Biochemist: How does a minibinder grip a site that mixes greasy helical side chains, charged residues and an exposed strand edge? The target is SiaC, the bacterial protein that modulates the biofilm regulator SiaD.

Target: SYPENSYELFGQVIDWVERFLADGQRPLELDLRLLYLNTSSIKAMMDILDLLEEAHQGGRPVSLRWHYDRRNERVAELAEEFREDCSFPFAIPAHDE

Starting binder: RRIRFYFTVVEDDDRVYVVVIIKYENDDGRKVRFEFELELRSDEDDDRYRITLYGALIDDEEDIEVIASALPEFLSSIDELFNRARERFERRR

This is the structural model for those sequences.
């Protein structure tokens, strides 16, 4: 098991984005157009969402749109579970593909 | 085993963005694609950032390690290009 490896990949993307966010209080939107999440990626997604929640609690406008294909309801079920722990605007739009 | 990084910085009238695409062929010959976008968009006098993640998250621990070890230098190499494009965007407002 290597949970630290999953954290390092997403952590690096987040650190990179944070360097651009540090110049102000601009609102941040996160759009997810993912086909699936596996077990090893769930921790990384939890960490991304925790960072968004911390930014939200600190006053930055944040929002999330988790797009899914209507034919793959498993993605929506997972997104709904993540949404239960978040207090910022969190939409789960369905698409036909 | 091959990793390829692609990026493009695009400047439009009301936005500037960078798209990053990472393509990796693992030992089994399967191709893995990781794509994300960072956008700064203006709606009249308001600016906002948008991050878009596409595709599937990488699920093989060895693939993650290969990509994660190379990603910091790659991201550093595009910082100046995006910052200069952002500066031009902000002057146009």
């Amino acid at each position: 098991s290597y949970p630290e490896n999953s954290y390092e990949l997403f952590g690096q993307v987040i650190d990179w984005v944070e360097r651009f966010l540090a110049d102000g209080q601009r609102p941040l939107e996160l759009d997810l157009r993912l086909l699936y999440l596996n077990t090893s990626s769930i921790k990384a997604m939890m960490d991304i969402l925790d960072l968004l929640e911390e930014a939200h609690q600190g006053g930055r406008p944040v929002s999330l749109r988790w797009h899914y294909d209507r034919r793959n309801e498993r993605v929506a079920e997972l997104a709904e579970e993540f949404r239960e722990d978040c207090s910022f605007p969190f939409a789960i739009p369905a698409h036909d593909e | 085993r091959r990793i390829r990084f692609y990026f493009t910085v695009v400047e439009d009238d009301d936005r500037v963005y960078v798209v990053v695409i990472i393509k990796y062929e693992n030992d089994d010959g399967r191709k893995v694609r990781f794509e994300f976008e960072l956008e700064l968009r203006s709606d009249e006098d308001d600016d906002r950032y948008r991050i878009t993640l596409y595709g599937a998250l990488i699920d093989d621990e060895e693939d993650i390690e290969v990509i994660a070890s190379a990603l910091p230098e790659f991201l550093s190499s595009i910082d100046e290009l995006f910052n200069r494009a952002r500066e031009r965007f902000e002057r146009r407002r």

Structural biologist: The binder pairs its fourth strand with the target's Pro27 to Leu35 and lays its helix against target Trp16. All structures and outcomes here are computed, not measured.

Biochemist: Would the binder mutation Y54G be predicted to mature affinity?

Structural biologist: Yes, it is predicted to. Tyr54, on the pairing strand, rests against target Arg33, which glycine only grazes. The contacts don't explain the gain, but this becomes the parent.

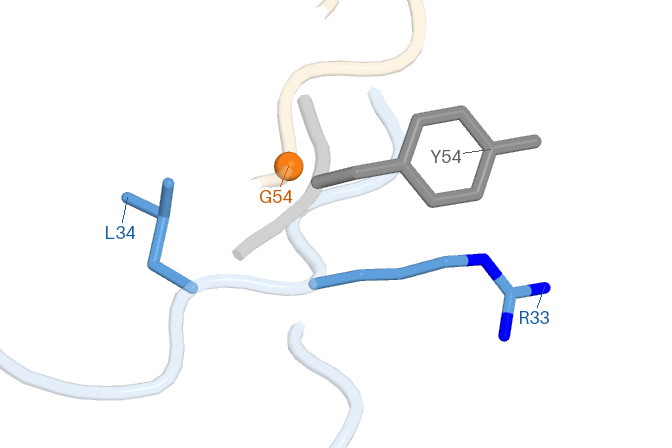
Y54G near target Arg33 and Leu34, with old side chains gray, new ones orange and target residues blue. The close-ups each come from a single predicted structure, whose polar contacts are dashed; the discussion ignores those that don't recur across predictions.

Biochemist: Can E61V with I67R out-bind the parent?

Structural biologist: No, it is predicted to fall far short. Both helix positions go from glancing contact to nothing steady. The binder shifts, and its Arg50 loses a salt bridge to target Glu29.

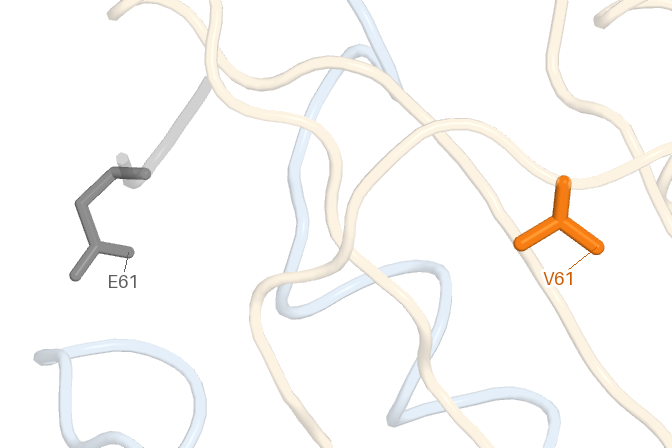
E61V, with the old binder laid onto the new pose and no target residue close enough to draw.

Biochemist: Does I51K with L53Y damage the interface?

Structural biologist: Yes, predicted binding suffers badly, with no reliable pose. In the parent, these strand residues cover target Phe10, Val17, Leu28, Leu30 and Leu32. A charge and a bulky polar ring probably suit that greasy surface poorly.

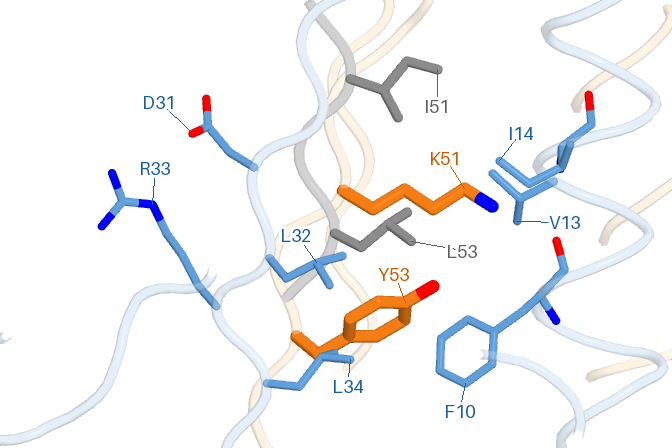
L53Y and I51K laid onto the earlier pose, near target Phe10, Val13 and Leu32.

Biochemist: Would you expect I51N with D79S to destabilise the complex?

Structural biologist: Yes, severely: the prediction finds no convincing arrangement. Asparagine makes a hydrophobic position polar, while serine replaces the helix carboxylate that bonds to target Trp16 and Arg19. Either could be responsible.

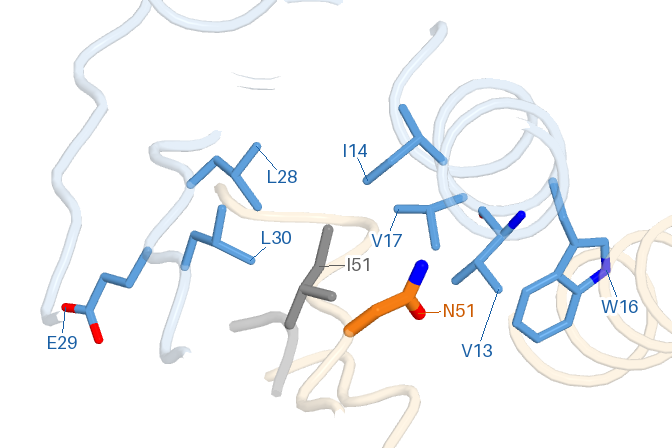
I51N laid onto the earlier pose, near target Val17, Leu28 and Leu30.

Biochemist: Would D47F, R48K and Y49D together mature affinity?

Structural biologist: No, predicted affinity erodes sharply, and the pose becomes uncertain. Where the pairing strand begins, the parent's Asp47 and Arg48 form salt bridges with target Arg26 and Glu29, and Tyr49 hydrogen-bonds to the backbone of target Phe20. This step disturbs all three.

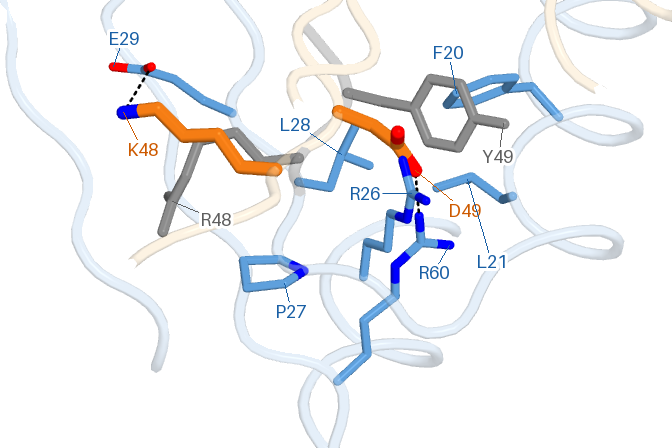
Y49D and R48K near target Phe20, Arg26 and Glu29.

Biochemist: Can L57N with D59K beat the parent?

Structural biologist: Yes, in the prediction it can. In this loop, position 57 gives up its contact with target Tyr36. Lys59 takes it over, where aspartate held nothing steadily, and adds a backbone hydrogen bond to target Asn38. Both mutations carry forward.

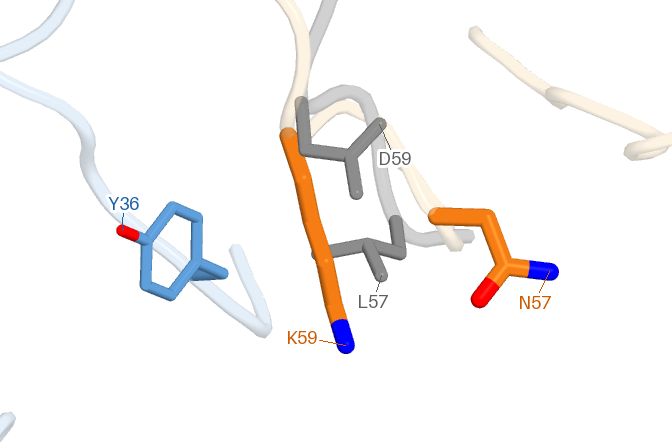
D59K and L57N near target Tyr36.

Biochemist: Do F36I, K59R and L71F harm the interface?

Structural biologist: No, predicted binding holds about level. Binder Ile36 keeps target Trp16 but loses Val13, Arg59 only brushes target Tyr36, and position 71 moves from target Gln12 to Leu9. Gains may offset losses; the parent stays.

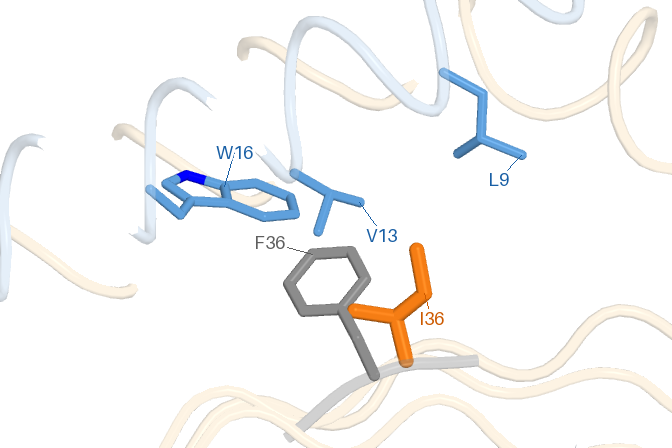
F36I near target Leu9, Val13 and Trp16.

Biochemist: Would Y49F destabilise the complex?

Structural biologist: Yes, the modelled complex is much less stable. Phenylalanine keeps the strand pairing and lies against target Phe20 and Arg26, but has no hydroxyl to bond with the Phe20 backbone. That polar tip may help seat the binder.

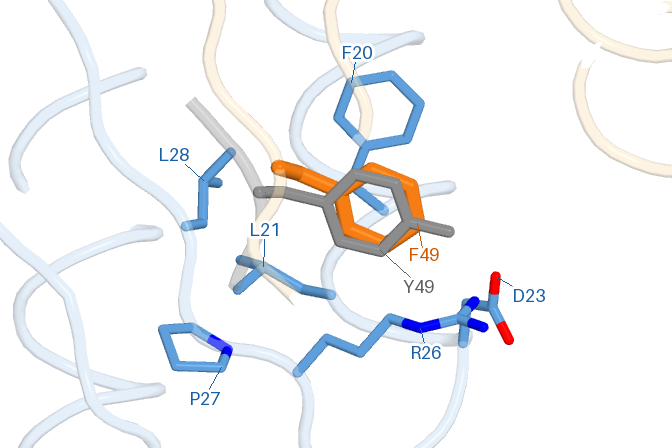
Y49F near target Phe20, Leu21 and Arg26.

Biochemist: Is F82L an affinity-maturing mutation?

Structural biologist: No, predicted affinity drops steeply. On the helix, leucine still touches target Phe20 and adds Trp16, yet binder Tyr49 loses its hydrogen bond to Phe20. The larger ring perhaps supports the surrounding packing.

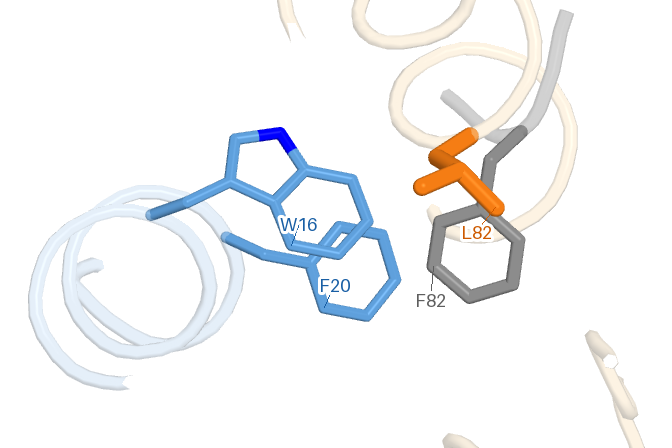
F82L near target Trp16 and Phe20.

Biochemist: Can E65R with D79N outdo the parent?

Structural biologist: No, it is predicted to fall short. Position 65 scarcely reaches the target in either form. Asn79 keeps the hydrogen bond to target Trp16 but loses the Arg19 salt bridge, suggesting that the charge matters.

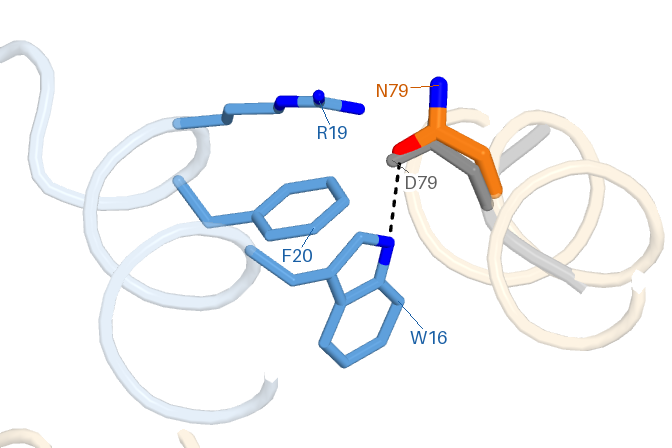
D79N near target Trp16, Arg19 and Phe20.

Biochemist: Do I51Y, K59N and P72S damage the interface?

Structural biologist: Yes, predicted binding suffers heavily, leaving no trustworthy pose. The parent's Lys59 and Pro72 touch target Tyr36 and Gln12, and tyrosine may crowd Ile51's hydrophobic seat. Every Ile51 replacement so far loses the pose, though none comes alone.

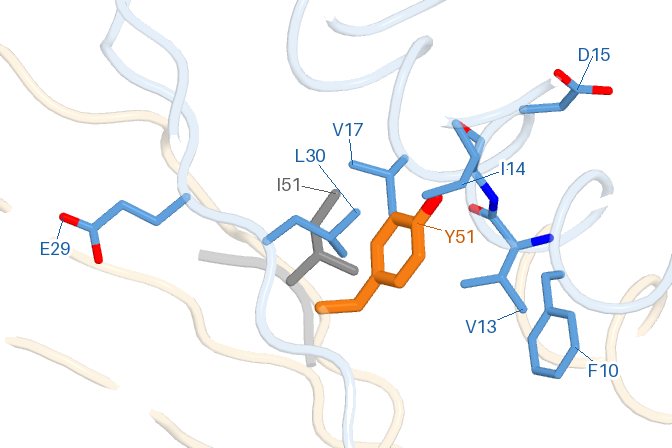
I51Y laid onto the earlier pose, near target Ile14, Val17 and Leu30.

Biochemist: Would you expect V18F, D47E and R86N to destabilise the complex?

Structural biologist: Yes, greatly, in the prediction. Strand position 18 loses target Trp16, and Glu47 loses the salt bridge to target Arg26. On the helix, Asn86 exchanges a salt bridge with target Asp23 for a hydrogen bond to Arg26.

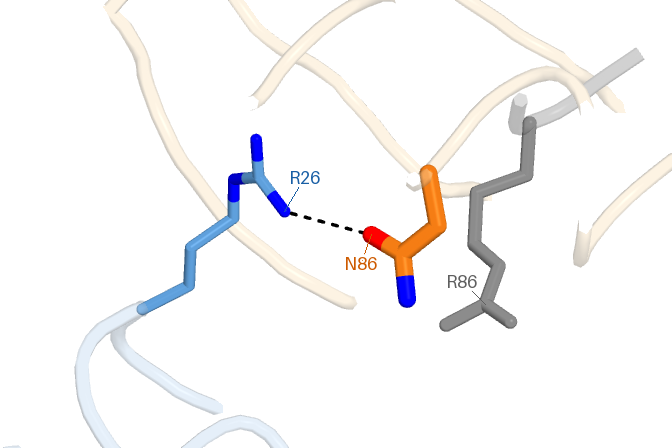
R86N near target Arg26, with the old binder laid onto the new pose.

Biochemist: Would L40E mature affinity?

Structural biologist: No, predicted affinity erodes. This third-strand residue stays against target Arg26 and gains a salt bridge to it, but binder Phe34 and Phe36 lose contacts with the target helix. The ion pair apparently cannot repay that packing.

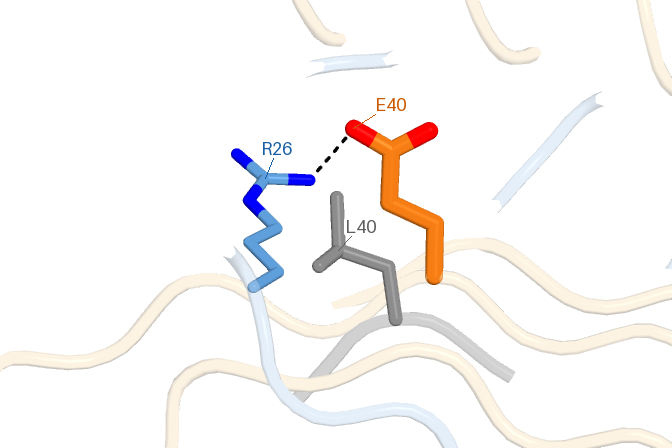
L40E near target Arg26.

Biochemist: Can D79P out-bind the parent?

Structural biologist: No, its predicted binding is weaker. Proline touches target Trp16 and Arg19 but forms neither of aspartate's polar bonds, and it may strain the helix.

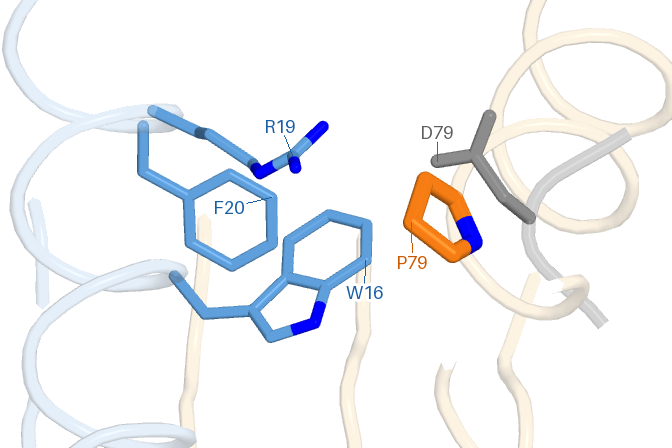
D79P near target Trp16, Arg19 and Phe20.

Biochemist: Does E61M hurt the interface?

Structural biologist: Yes, binding is expected to suffer. In the current parent, Glu61 hydrogen-bonds to target Asn38 and Ser40. Methionine merely leans on Ser40, so this spot seems to prefer a polar partner.

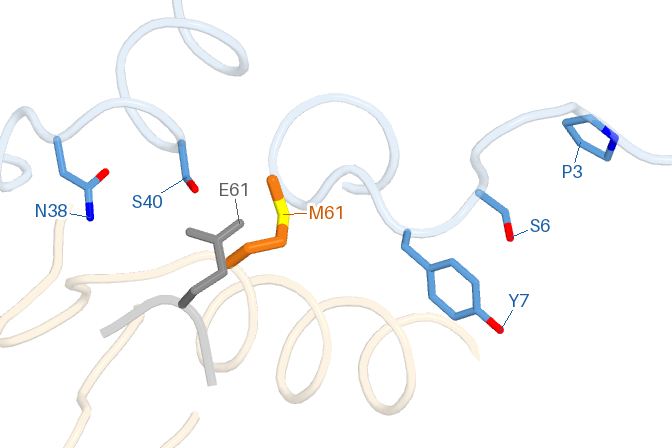
E61M near target Asn38 and Ser40.

Biochemist: Would A56I with L71M destabilise the complex?

Structural biologist: Yes, predicted stability falls. Ile56, at the strand's end, makes fuller contact with target Leu35, and Met71 meets target Gln12 as leucine does. The contacts leave this loss unexplained.

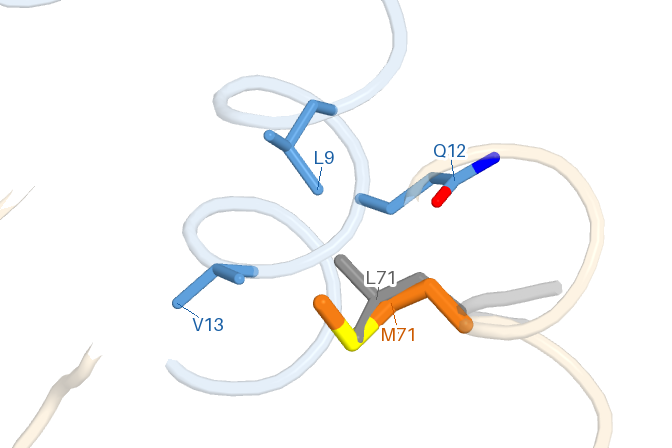
L71M near target Leu9, Gln12 and Val13.

Biochemist: Would G55F, A56Y and I64R mature affinity?

Structural biologist: Yes, predicted affinity improves. Where glycine offers only backbone, Phe55 nestles among target Leu9, Phe10, Leu32 and Leu34, and strand pairing extends to Leu35. Tyr56 covers target Arg33 and Leu35, while position 64 moves from target Ser6 to Leu9, Phe10 and Ser40. Filling that hydrophobic patch plausibly helps, but no mutation is isolated. All three are kept.

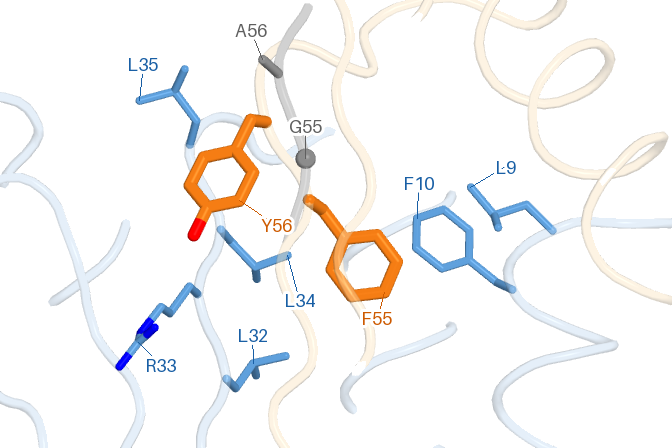
G55F and A56Y near target Leu9, Phe10 and Leu32 to Leu35.

Biochemist: Which design is best overall?

Structural biologist: That one, carrying Y54G, G55F, A56Y, L57N, D59K and I64R. Its interface is confidently modelled, and its predicted binding is far better than the starting binder's.

Final binder: RRIRFYFTVVEDDDRVYVVVIIKYENDDGRKVRFEFELELRSDEDDDRYRITLGFYNIKDEEDREVIASALPEFLSSIDELFNRARERFERRR

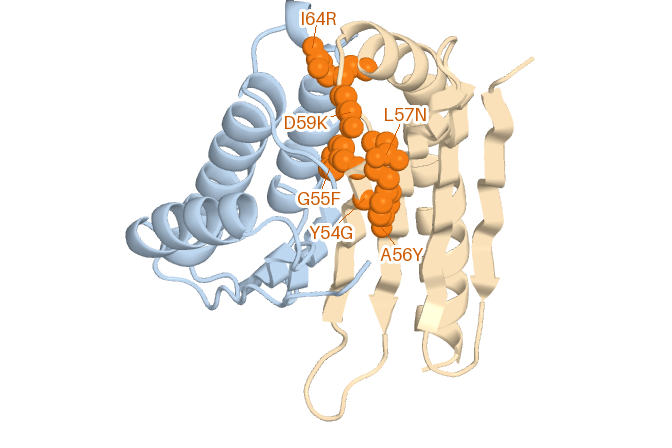
The final complex, target pale blue and binder pale orange, with side chains that differ from the start as orange spheres.

Biochemist: So what does this target want?

Structural biologist: The predictions favor a strand paired along target Pro27 to Leu35, with hydrophobic binder residues at 51, 53 and 55 facing the greasy surface. They favor tyrosine at 49 and phenylalanine at 82, although the final model lacks both Tyr49's hydrogen bond and Phe82's target contact. Around that core, they favor binder Asp79 against target Trp16 and Arg19, Leu40 against Arg26, and Glu61 over the nonpolar replacements tried. Lys59 and Tyr56 suit the strand's far end, each as part of a combination, and position 54 needs no side chain. They argue against polar or oversized residues at 51, removing the charge at 79, and trading hydrophobic packing for a salt bridge.